# An antibody Fv against a RelE/ParE family toxin

The binder covers a surface made of helices bearing aromatic and aliphatic side chains, neighbouring strands, and loops rich in arginine. The target is a type II toxin-antitoxin system toxin of the RelE/ParE family from Balneolaceae, possibly a single domain of it.

Target sequence: MKLILFTGAAREDYQEAKKWYSEIDQHLGEHFESSIDHALRRVLENPVQFPIVSGDTRKALVRRFPFSVFYIIDEFNIVITAILHHRRNPKHQNR

Starting Fv: VH: EVQLEESGPELVRPGTSVKISCKASGYNFTEDLLGWVKQRPGHGFEWIGDIDLSDGDKTNNEKFRGKAILTADTSSSTAYMQLSSLTSEDSAVYFCARINDEDLPLDYWGQGTSVTVSS VL: DIVLTQAAFSNPVTLGASASISCRSSKSDLAFGDNSLFYWYLQKPGQSPQLLIYQLTNRGSGAPDRFSGSGSGTDFTLRISRVEAEDVGVYYCAQFFGVYNTFGGGTKLEIK

A model of the two together, with the target as the first chain:
Amino acid sequence: MKLILFTGAAREDYQEAKKWYSEIDQHLGEHFESSIDHALRRVLENPVQFPIVSGDTRKALVRRFPFSVFYIIDEFNIVITAILHHRRNPKHQNR
Amino acid sequence: EVQLEESGPELVRPGTSVKISCKASGYNFTEDLLGWVKQRPGHGFEWIGDIDLSDGDKTNNEKFRGKAILTADTSSSTAYMQLSSLTSEDSAVYFCARINDEDLPLDYWGQGTSVTVSS
Amino acid sequence: DIVLTQAAFSNPVTLGASASISCRSSKSDLAFGDNSLFYWYLQKPGQSPQLLIYQLTNRGSGAPDRFSGSGSGTDFTLRISRVEAEDVGVYYCAQFFGVYNTFGGGTKLEIK
């Protein structure tokens, strides 16, 4: 079973988004966390089920939120490289 | 052609329950969420909840917890909403709508089911 | 809690003239994106709502090109050029932050 690792940038992405939703409503922050966890479980079940969008990077949609999880697969790990809002242009990522 | 067909109008008494159906056709309904909204004059639209037809995962508005129970039958492409302990506040038109799974617009709507609760 | 505010009625318009419908949101969603996830729906008399505008500026399937959406921050506008009789109905704005859409109270378009 592969391990899930977050880059520093992806951890910051997650924390910023969760904080933003929690400031609106604590239940929205909790829903965001649960939806991220659901996406990560699906990636673990079958890492290749989601499409490649650039190079080796794959994109998994976060249910009920306008965010996606971006990740790459290596021999022992699944590396989460970004968690981004759908209206943010991926070309501006330095990751 | 995408279609959502709801069950017909209901005239019911307070304290009873009603079950509304929404049959989907013309698309792969397991790829999208199916939402339910309530419309009363002067109140606009209120979101009730949604259900993922592929695995039964659902989300309810807290205001409707205990009032509305969402279910689905994947084999018949049909979603259901049961309203319980009906009062005059439940008199409304209830719509099912397809929720696009990327950014959640309600892109196709059922024709609406009128529920009238009268004593 | 997010609130979208619309006036209940537009100013009455003459057929062929332009109309604008405003919507104000209590919260901006621009912190994470370049454009707001903002939507407009039309409910014609006796009909179900139809999606007119999605993601702020994109017209939905079947929406005439005389409908356009704009806005930034918390202030959003639906513009209808060359208003036709078939445009009569109630226009609802909606905004998506997460989980579900929040709807405005609706604005009724009136023809003189």
């Amino acid at each position: 079973m592969k391990l899930i690792l977050f880059t520093g940038a992806a951890r910051e992405d997650y924390q910023e988004a969760k904080k933003w939703y929690s400031e609106i409503d604590q239940h929205l922050g909790e829903h965001f966390e649960s939806s991220i966890d659901h996406a990560l479980r699906r990636v673990l079940e079958n890492p290749v089920q989601f499409p490649i969008v650039s190079g080796d990077t794959r994109k998994a949609l976060v249910r009920r939120f306008p965010f996606s999880v971006f990740y790459i697969i290596d021999e022992f790990n699944i590396v989460i490289t970004a968690i981004l809002h759908h209206r943010r242009n991926p070309k501006h990522q330095n990751r | 052609e995408v279609q959502l067909e709801e069950s017909g109008p209901e005239l019911v008494r307070p304290g009873t329950s009603v079950k509304i159906s929404c049959k989907a056709s013309g698309y792969n309904f397991t790829e999208d969420l199916l939402g339910w909204v309530k419309q009363r004059p002067g109140h606009g639209f209120e979101w009730i909840g949604d259900i993922d037809l592929s695995d039964g995962d659902k989300t309810n508005n807290e205001k409707f917890r205990g009032k509305a129970i969402l279910t689905a039958d994947t084999s018949s492409s049909t979603a259901y909403m049961q309203l319980s302990s009906l009062t005059s506040e439940d008199s409304a038109v209830y719509f099912c709508a397809r929720i696009n799974d990327e950014d959640l617009p309600l892109d196709y709507w059922g024709q609406g089911t009128s529920v009238t609760v009268s004593s | 809690d997010i609130v979208l505010t619309q006036a209940a009625f537009s100013n009455p318009v003459t057929l062929g003239a332009s109309a604008s419908i405003s919507c104000r949101s209590s919260k901006s969603d621009l912190a994470f994106g370049d454009n707001s996830l903002f939507y407009w729906y039309l409910q014609k008399p006796g009909q179900s709502p139809q999606l007119l505008i999605y993601q702020l500026t994109n017209r939905g399937s079947g929406a005439p090109d005389r409908f356009s959406g704009s806005g930034s921050g918390t202030d959003f506008t639906l513009r209808i050029s060359r208003v036709e009789a078939e445009d009569v109905g109630v226009y609802y704005c909606a905004q998506f932050f997460g989980v579900y859409n929040t709807f405005g109270g609706g604005t009724k378009l009136e023809i003189k």

All structures and binding effects here come from computation, and none has been measured. Binder residues carry H: for the heavy chain or L: for the light chain, and are numbered sequentially along each chain rather than by an antibody scheme. Residues without a prefix belong to the target. Each mutant is built on the baseline, the best design so far, and compared with it.

## The light-chain loops and their heavy-chain neighbours

The pair L:K27R and L:G98S counts as neutral for predicted binding. In CDR-L1, the lysine lies against W20 and I24, whereas the arginine only grazes I24. In CDR-L3, serine adds a hydrogen bond to H31 and a contact with F65 that glycine hardly makes. The pose shifts, and the gains and losses may cancel. The starting design remains the baseline.

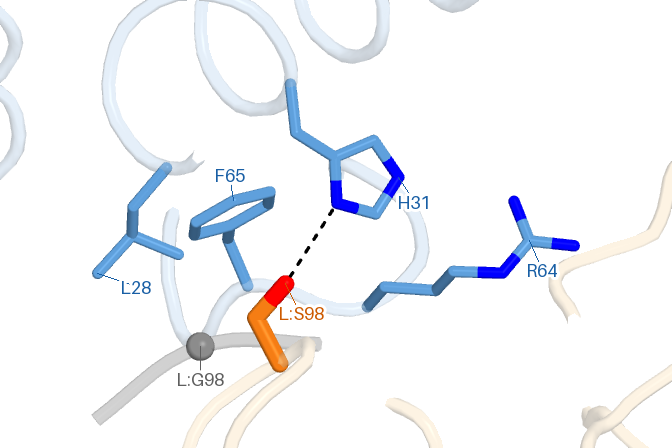
L:G98S near L28, H31, R64 and F65, with the old side chain gray, the new one orange and target residues blue. Each close-up shows one of several predicted models, with close polar atoms joined by dashes; some don't hold up in repeat predictions, and the text doesn't count them.

With H:L33N, L:F97Y and L:G98L, predicted binding weakens sharply. In the baseline, H:L33 of CDR-H1 rests against R64, while L:F97 meets W20 and has a backbone hydrogen bond with Y21. The mutant cannot be placed reliably on the target. Lost nonpolar contact at R64 or crowding in CDR-L3 could be responsible, but the swaps cannot be separated.

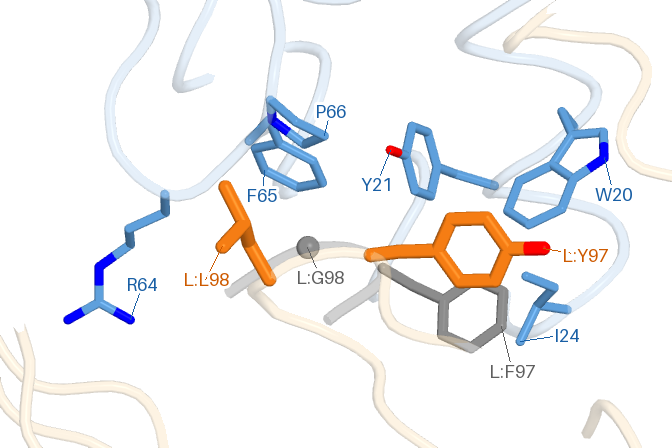
L:F97Y and L:G98L with W20, Y21, I24, R64, F65 and P66.

If L:N35V is tested, it should come out level with the baseline. The CDR-L1 asparagine only brushes R87, and valine settles against both H85 and R87. However, the pose moves and L:L37 loses R87, so the new contact may largely replace an old one.

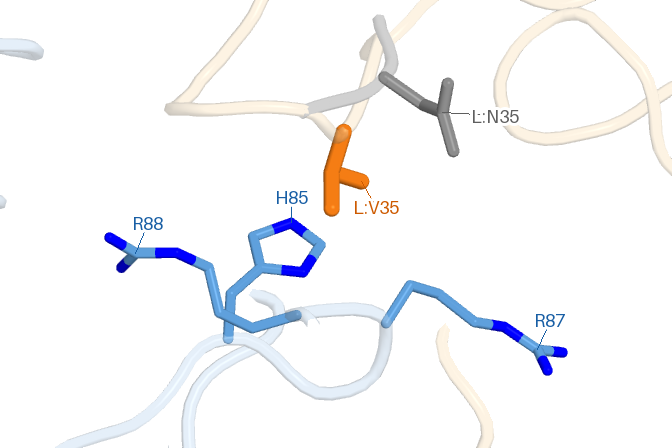
L:N35V beside H85, R87 and R88, with the old binder laid onto the new pose.

Predicted affinity after L:D34Y and L:N35G is about unchanged. The aspartate's main-chain hydrogen bond with R87 gives way to a tyrosine that lies along R88 and hydrogen bonds to it, while the glycine contributes little. Meanwhile L:F96 in CDR-L3 loses F65 and P66, which may offset the gain.

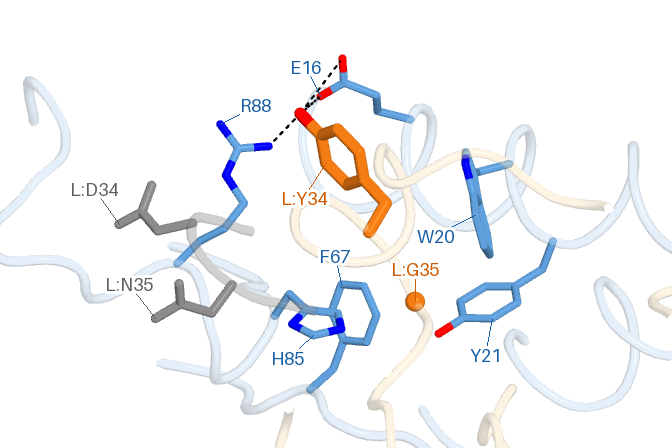
L:D34Y and L:N35G near W20, H85 and R88, with the old binder laid onto the new pose.

With H:L33D, L:A31R and L:V99Q, the binder is predicted to hold the target far less firmly. The original side chains make nonpolar contacts: H:L33 with R64, L:A31 with W20, and L:V99 with L28, H31 and F65. All become polar or charged, and no dependable pose emerges to show which matters.

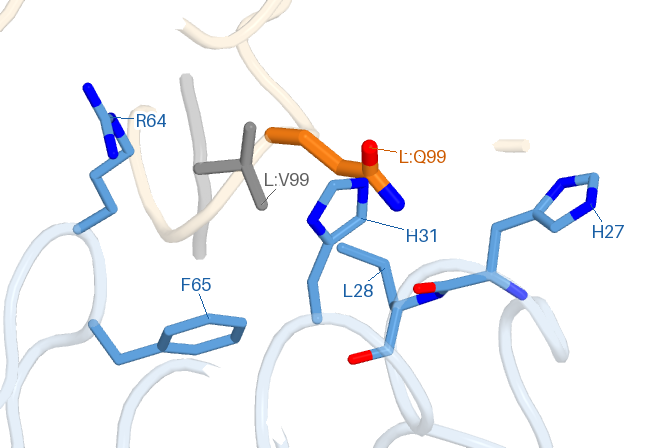
L:V99Q near L28, H31, R64 and F65, with the mutant laid onto the baseline pose.

L:F32I rates as neutral for predicted binding. This CDR-L1 phenylalanine sits among A17, W20, F67 and H85, and isoleucine keeps no lasting contact with the target. An unfavorable approach between framework residue L:D1 and D25 also disappears, but the contacts do not really explain why losing the ring costs so little.

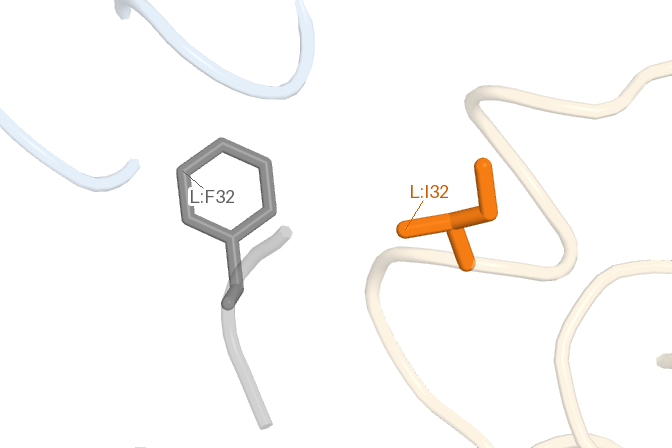
L:F32I, with the old binder laid onto the new pose and no target residue close enough to draw.

## CDR-H2, CDR-H3 and the R63–R64 loop

With H:D50S and H:T59N, modelled binding falls steeply. Both CDR-H2 residues grip R64 in the baseline, the aspartate through a salt bridge and the threonine through a hydrogen bond. The mutant has no trustworthy pose. Removing a countercharge from a closely surrounded arginine is a plausible cause, though neither swap is tried alone.

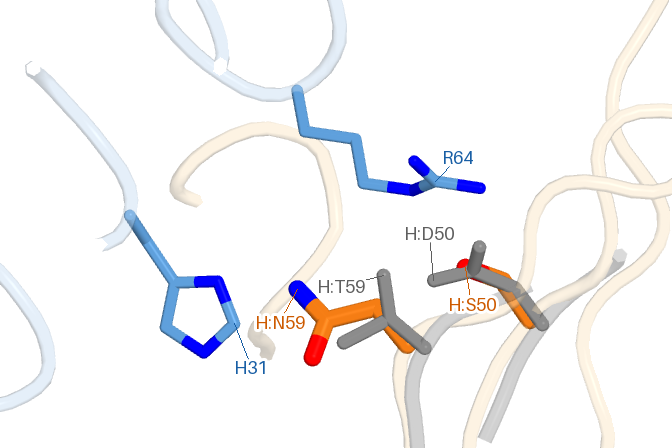
H:T59N and H:D50S near H31 and R64, with the mutant laid onto the baseline pose.

If H:D52S, L:N35V and L:V99Q are tested together, they should come out ahead of the baseline. Serine gives up the aspartate's salt bridge with R63, but H:D57 now pairs with that arginine, and H:E31 with R42. L:V35 lies against H85, R87 and R88. L:Q99 trades valine's broader nonpolar contacts for a hydrogen bond and close contact with H31.

No single swap can take the credit, and L:N35V alone was neutral. The result does suggest that L:V99Q was not by itself the cause of the earlier failure. All three swaps carry into the new baseline.

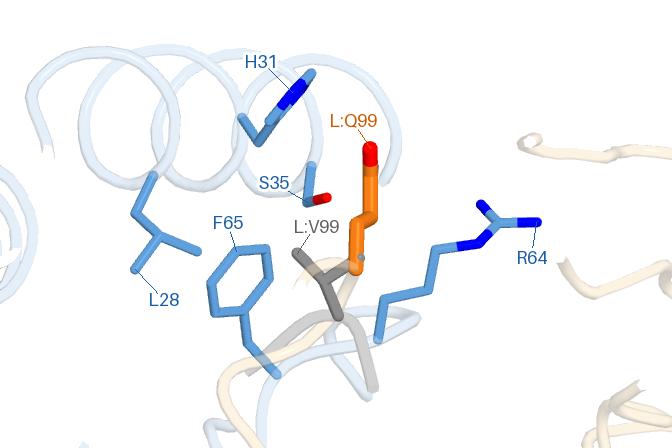
L:V99Q with L28, H31, S35, R64 and F65.

Predicted affinity after H:D57Y, L:L30F and L:G98D is greatly reduced. In the baseline, H:D57 forms salt bridges with R63 and R64, L:L30 touches I24, and L:G98 shares a main-chain hydrogen bond with R64. The mutant finds no convincing pose. Tyrosine cannot supply the lost charge, though the light-chain swaps may also contribute.

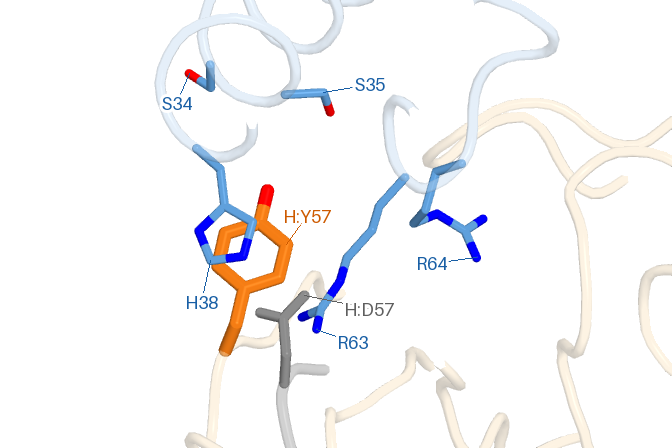
H:D57Y near S35, H38, R63 and R64.

With H:D101Q, the binder is predicted to hold the target more firmly. The CDR-H3 aspartate only skims L61 and H86, whereas glutamine hydrogen bonds to the R64 backbone. Its longer, neutral side chain can donate a hydrogen bond, which probably suits this spot better than a carboxylate without a partner. H:T30 also gains a backbone hydrogen bond with R63. This mutant becomes the baseline.

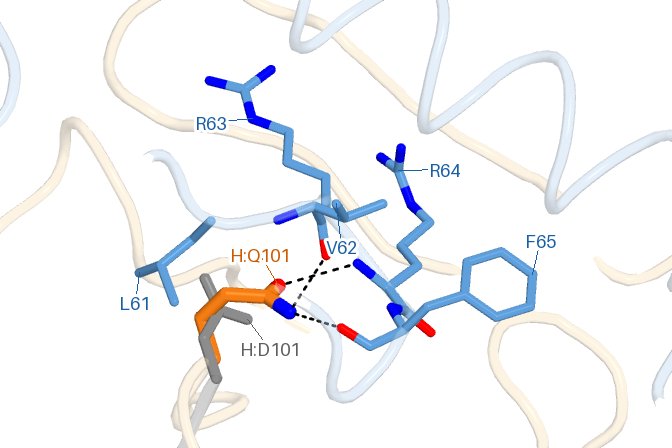
H:D101Q beside L61, V62, R63, R64 and F65.

The set H:D55M, L:F97T and L:G98W counts as a heavy loss for predicted binding. Methionine still touches R63 but cannot keep the aspartate's salt bridge. Threonine surrenders nearly all of the phenylalanine's contact with W20, I24 and L28. Tryptophan reaches R64, while H:D50 loses its close fit against that residue. Any of these changes could contribute.

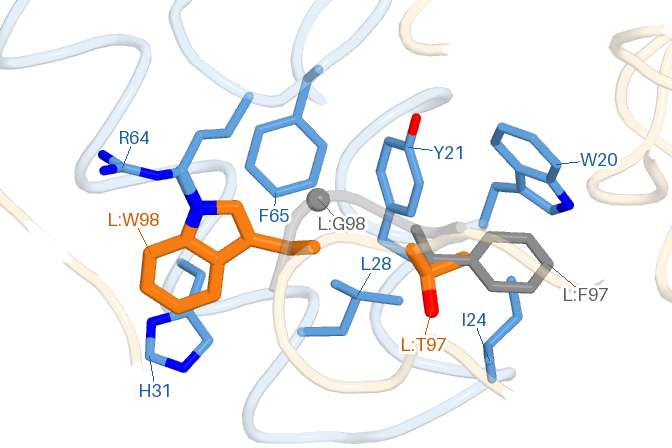
L:F97T and L:G98W with W20, I24, L28, H31, R64 and F65.

## CDR-H1, CDR-L1 and the adjoining loops

With H:T30Y and L:D34S, predicted binding holds steady. Position H:30 exchanges its backbone hydrogen bond with R63 for a hydrogen bond to Q49, apparently an even trade. L:D34 only grazes R88 in this baseline, so little is lost when serine leaves the target altogether. Neither swap is kept.

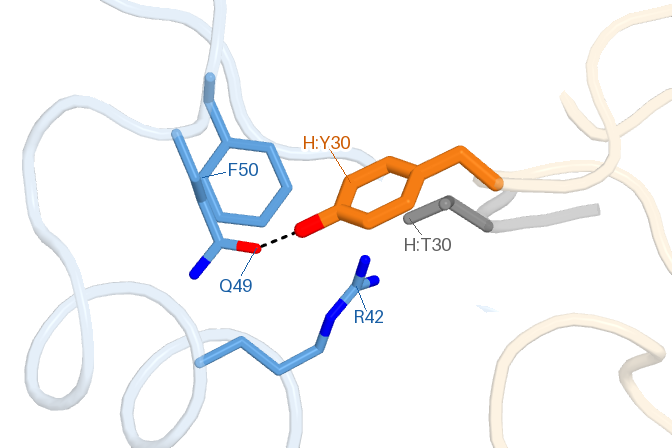
H:T30Y near R42, Q49 and F50.

If H:D57F and H:L104V are tested, they should come out far behind the baseline. Phenylalanine removes the charge that pairs with R63 and R64. Valine shortens a CDR-H3 leucine that lies across R64, F65 and P66. Both changes bear on the same target loop, and the mutant's placement is too uncertain to tell their effects apart.

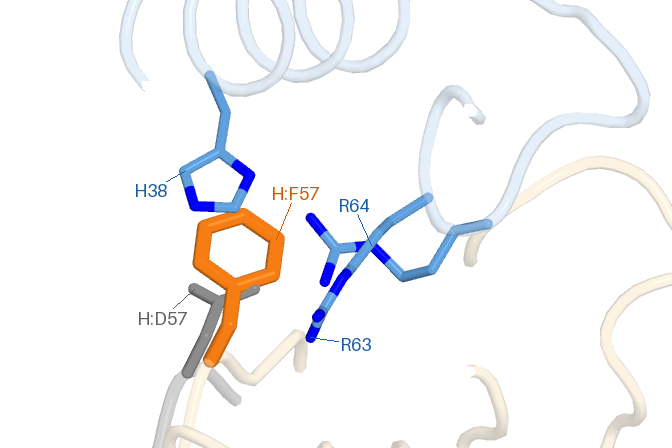
H:D57F near H38, R63 and R64.

Predicted affinity after L:F32Y is essentially unchanged. Phenylalanine contacts E16, A17, W20, F67, H85 and R88, while tyrosine retains only W20. As with isoleucine, the outcome is milder than the contacts suggest, so this site seems to tolerate change.

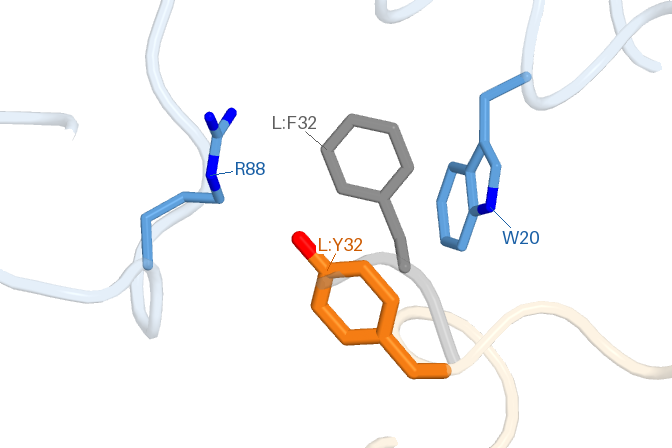
L:F32Y with W20 and R88, the old binder laid onto the new pose.

With H:D57K, the binder is predicted to hold the target much less firmly. Aspartate's salt bridges with R63 and R64 and its backbone hydrogen bond with R64 all vanish, and lysine rests against H38 instead. This lone swap shows that the position matters. Together with the tyrosine and phenylalanine mutants, it suggests that the arginines need an acidic partner here.

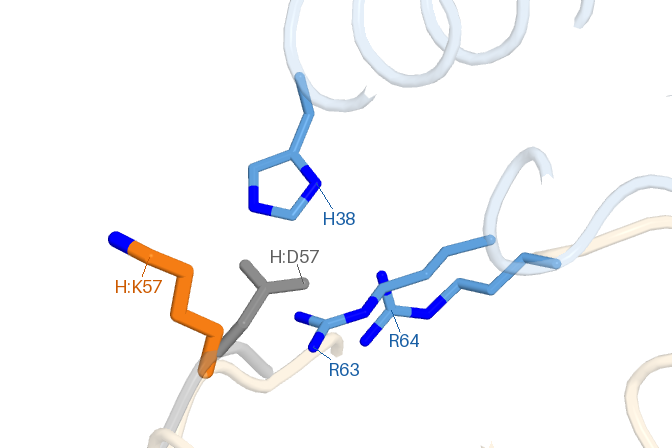
H:D57K with H38, R63 and R64.

The pair H:L33Y and L:F32Y rates as a large loss for predicted binding. The leucine touches both R63 and R64, but its replacement keeps only R64, and H:T30 loses its backbone hydrogen bond with R63. L:Y32 this time preserves the phenylalanine's contacts and hydrogen bonds to R88. Since L:F32Y alone is neutral on this baseline, H:L33Y is the likelier cause, perhaps because its ring fits poorly beside the arginines.

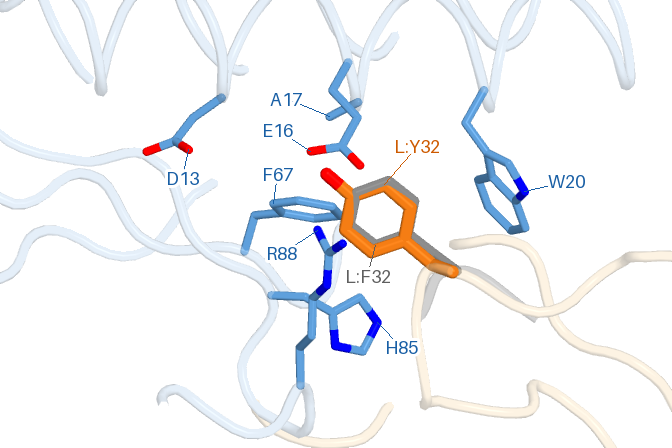
L:F32Y among E16, A17, W20, F67, H85 and R88.

With L:A31D and L:N101Y, predicted binding improves. Position L:31 only brushes W20 as either alanine or aspartate, and L:101 in CDR-L3 has no persistent target contact before or after. Elsewhere some contacts disappear, including the hydrogen bond from L:Q99 to H31. The contacts therefore do not explain the gain, and neither swap is tried alone. Both are kept.

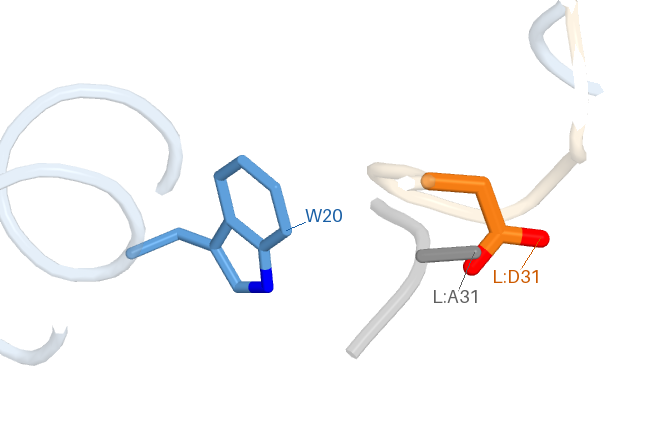
L:A31D beside W20.

## The resulting complex

The best design carries H:D52S, H:D101Q, L:A31D, L:N35V, L:V99Q and L:N101Y. It is predicted to bind far better than the starting Fv, with a confidently modelled interface.

Final Fv: VH: EVQLEESGPELVRPGTSVKISCKASGYNFTEDLLGWVKQRPGHGFEWIGDISLSDGDKTNNEKFRGKAILTADTSSSTAYMQLSSLTSEDSAVYFCARINQEDLPLDYWGQGTSVTVSS VL: DIVLTQAAFSNPVTLGASASISCRSSKSDLDFGDVSLFYWYLQKPGQSPQLLIYQLTNRGSGAPDRFSGSGSGTDFTLRISRVEAEDVGVYYCAQFFGQYYTFGGGTKLEIK

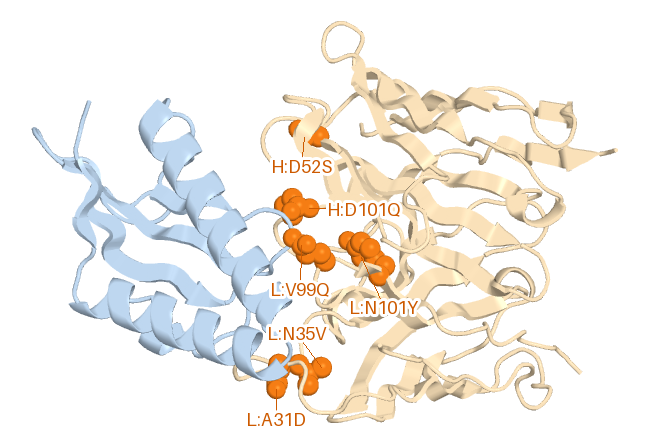
The whole final complex, with the target pale blue, the binder pale orange and side chains that differ from the start as orange spheres.

## What this target wants from a binder

The predictions favor a binder that surrounds R63 and R64 with acidic and hydrogen-bonding side chains. Aspartate at H:57 has the most direct support, while the evidence for H:D50, H:D55 and H:T59 comes from combined swaps. Not every acid is needed: serine at H:52 hydrogen bonds to R63 in the final model, and glutamine is preferred to aspartate at H:101, where it reaches the R64 backbone. Nearby, H:E102 keeps its salt bridge with K59, though it is never varied.

The models also favor nonpolar contact around this polar centre: leucine at H:33 against the arginines, leucine at H:104 against F65 and P66, and phenylalanine at L:97 against W20, I24 and L28. These preferences are inferred from mutants with several swaps. Glutamine suits L:99 beside H31, and CDR-L1 is comparatively forgiving, even at L:32 despite its broad contact.

The predictions argue against a positive charge or an aromatic ring at H:57, and against stripping the other acids that pair with the arginines in the final design. Asparagine, aspartate and tyrosine at H:33 appear only in mutants that fare badly, as does anything larger than serine at L:98, so leucine and a small residue are the safer choices at those respective positions.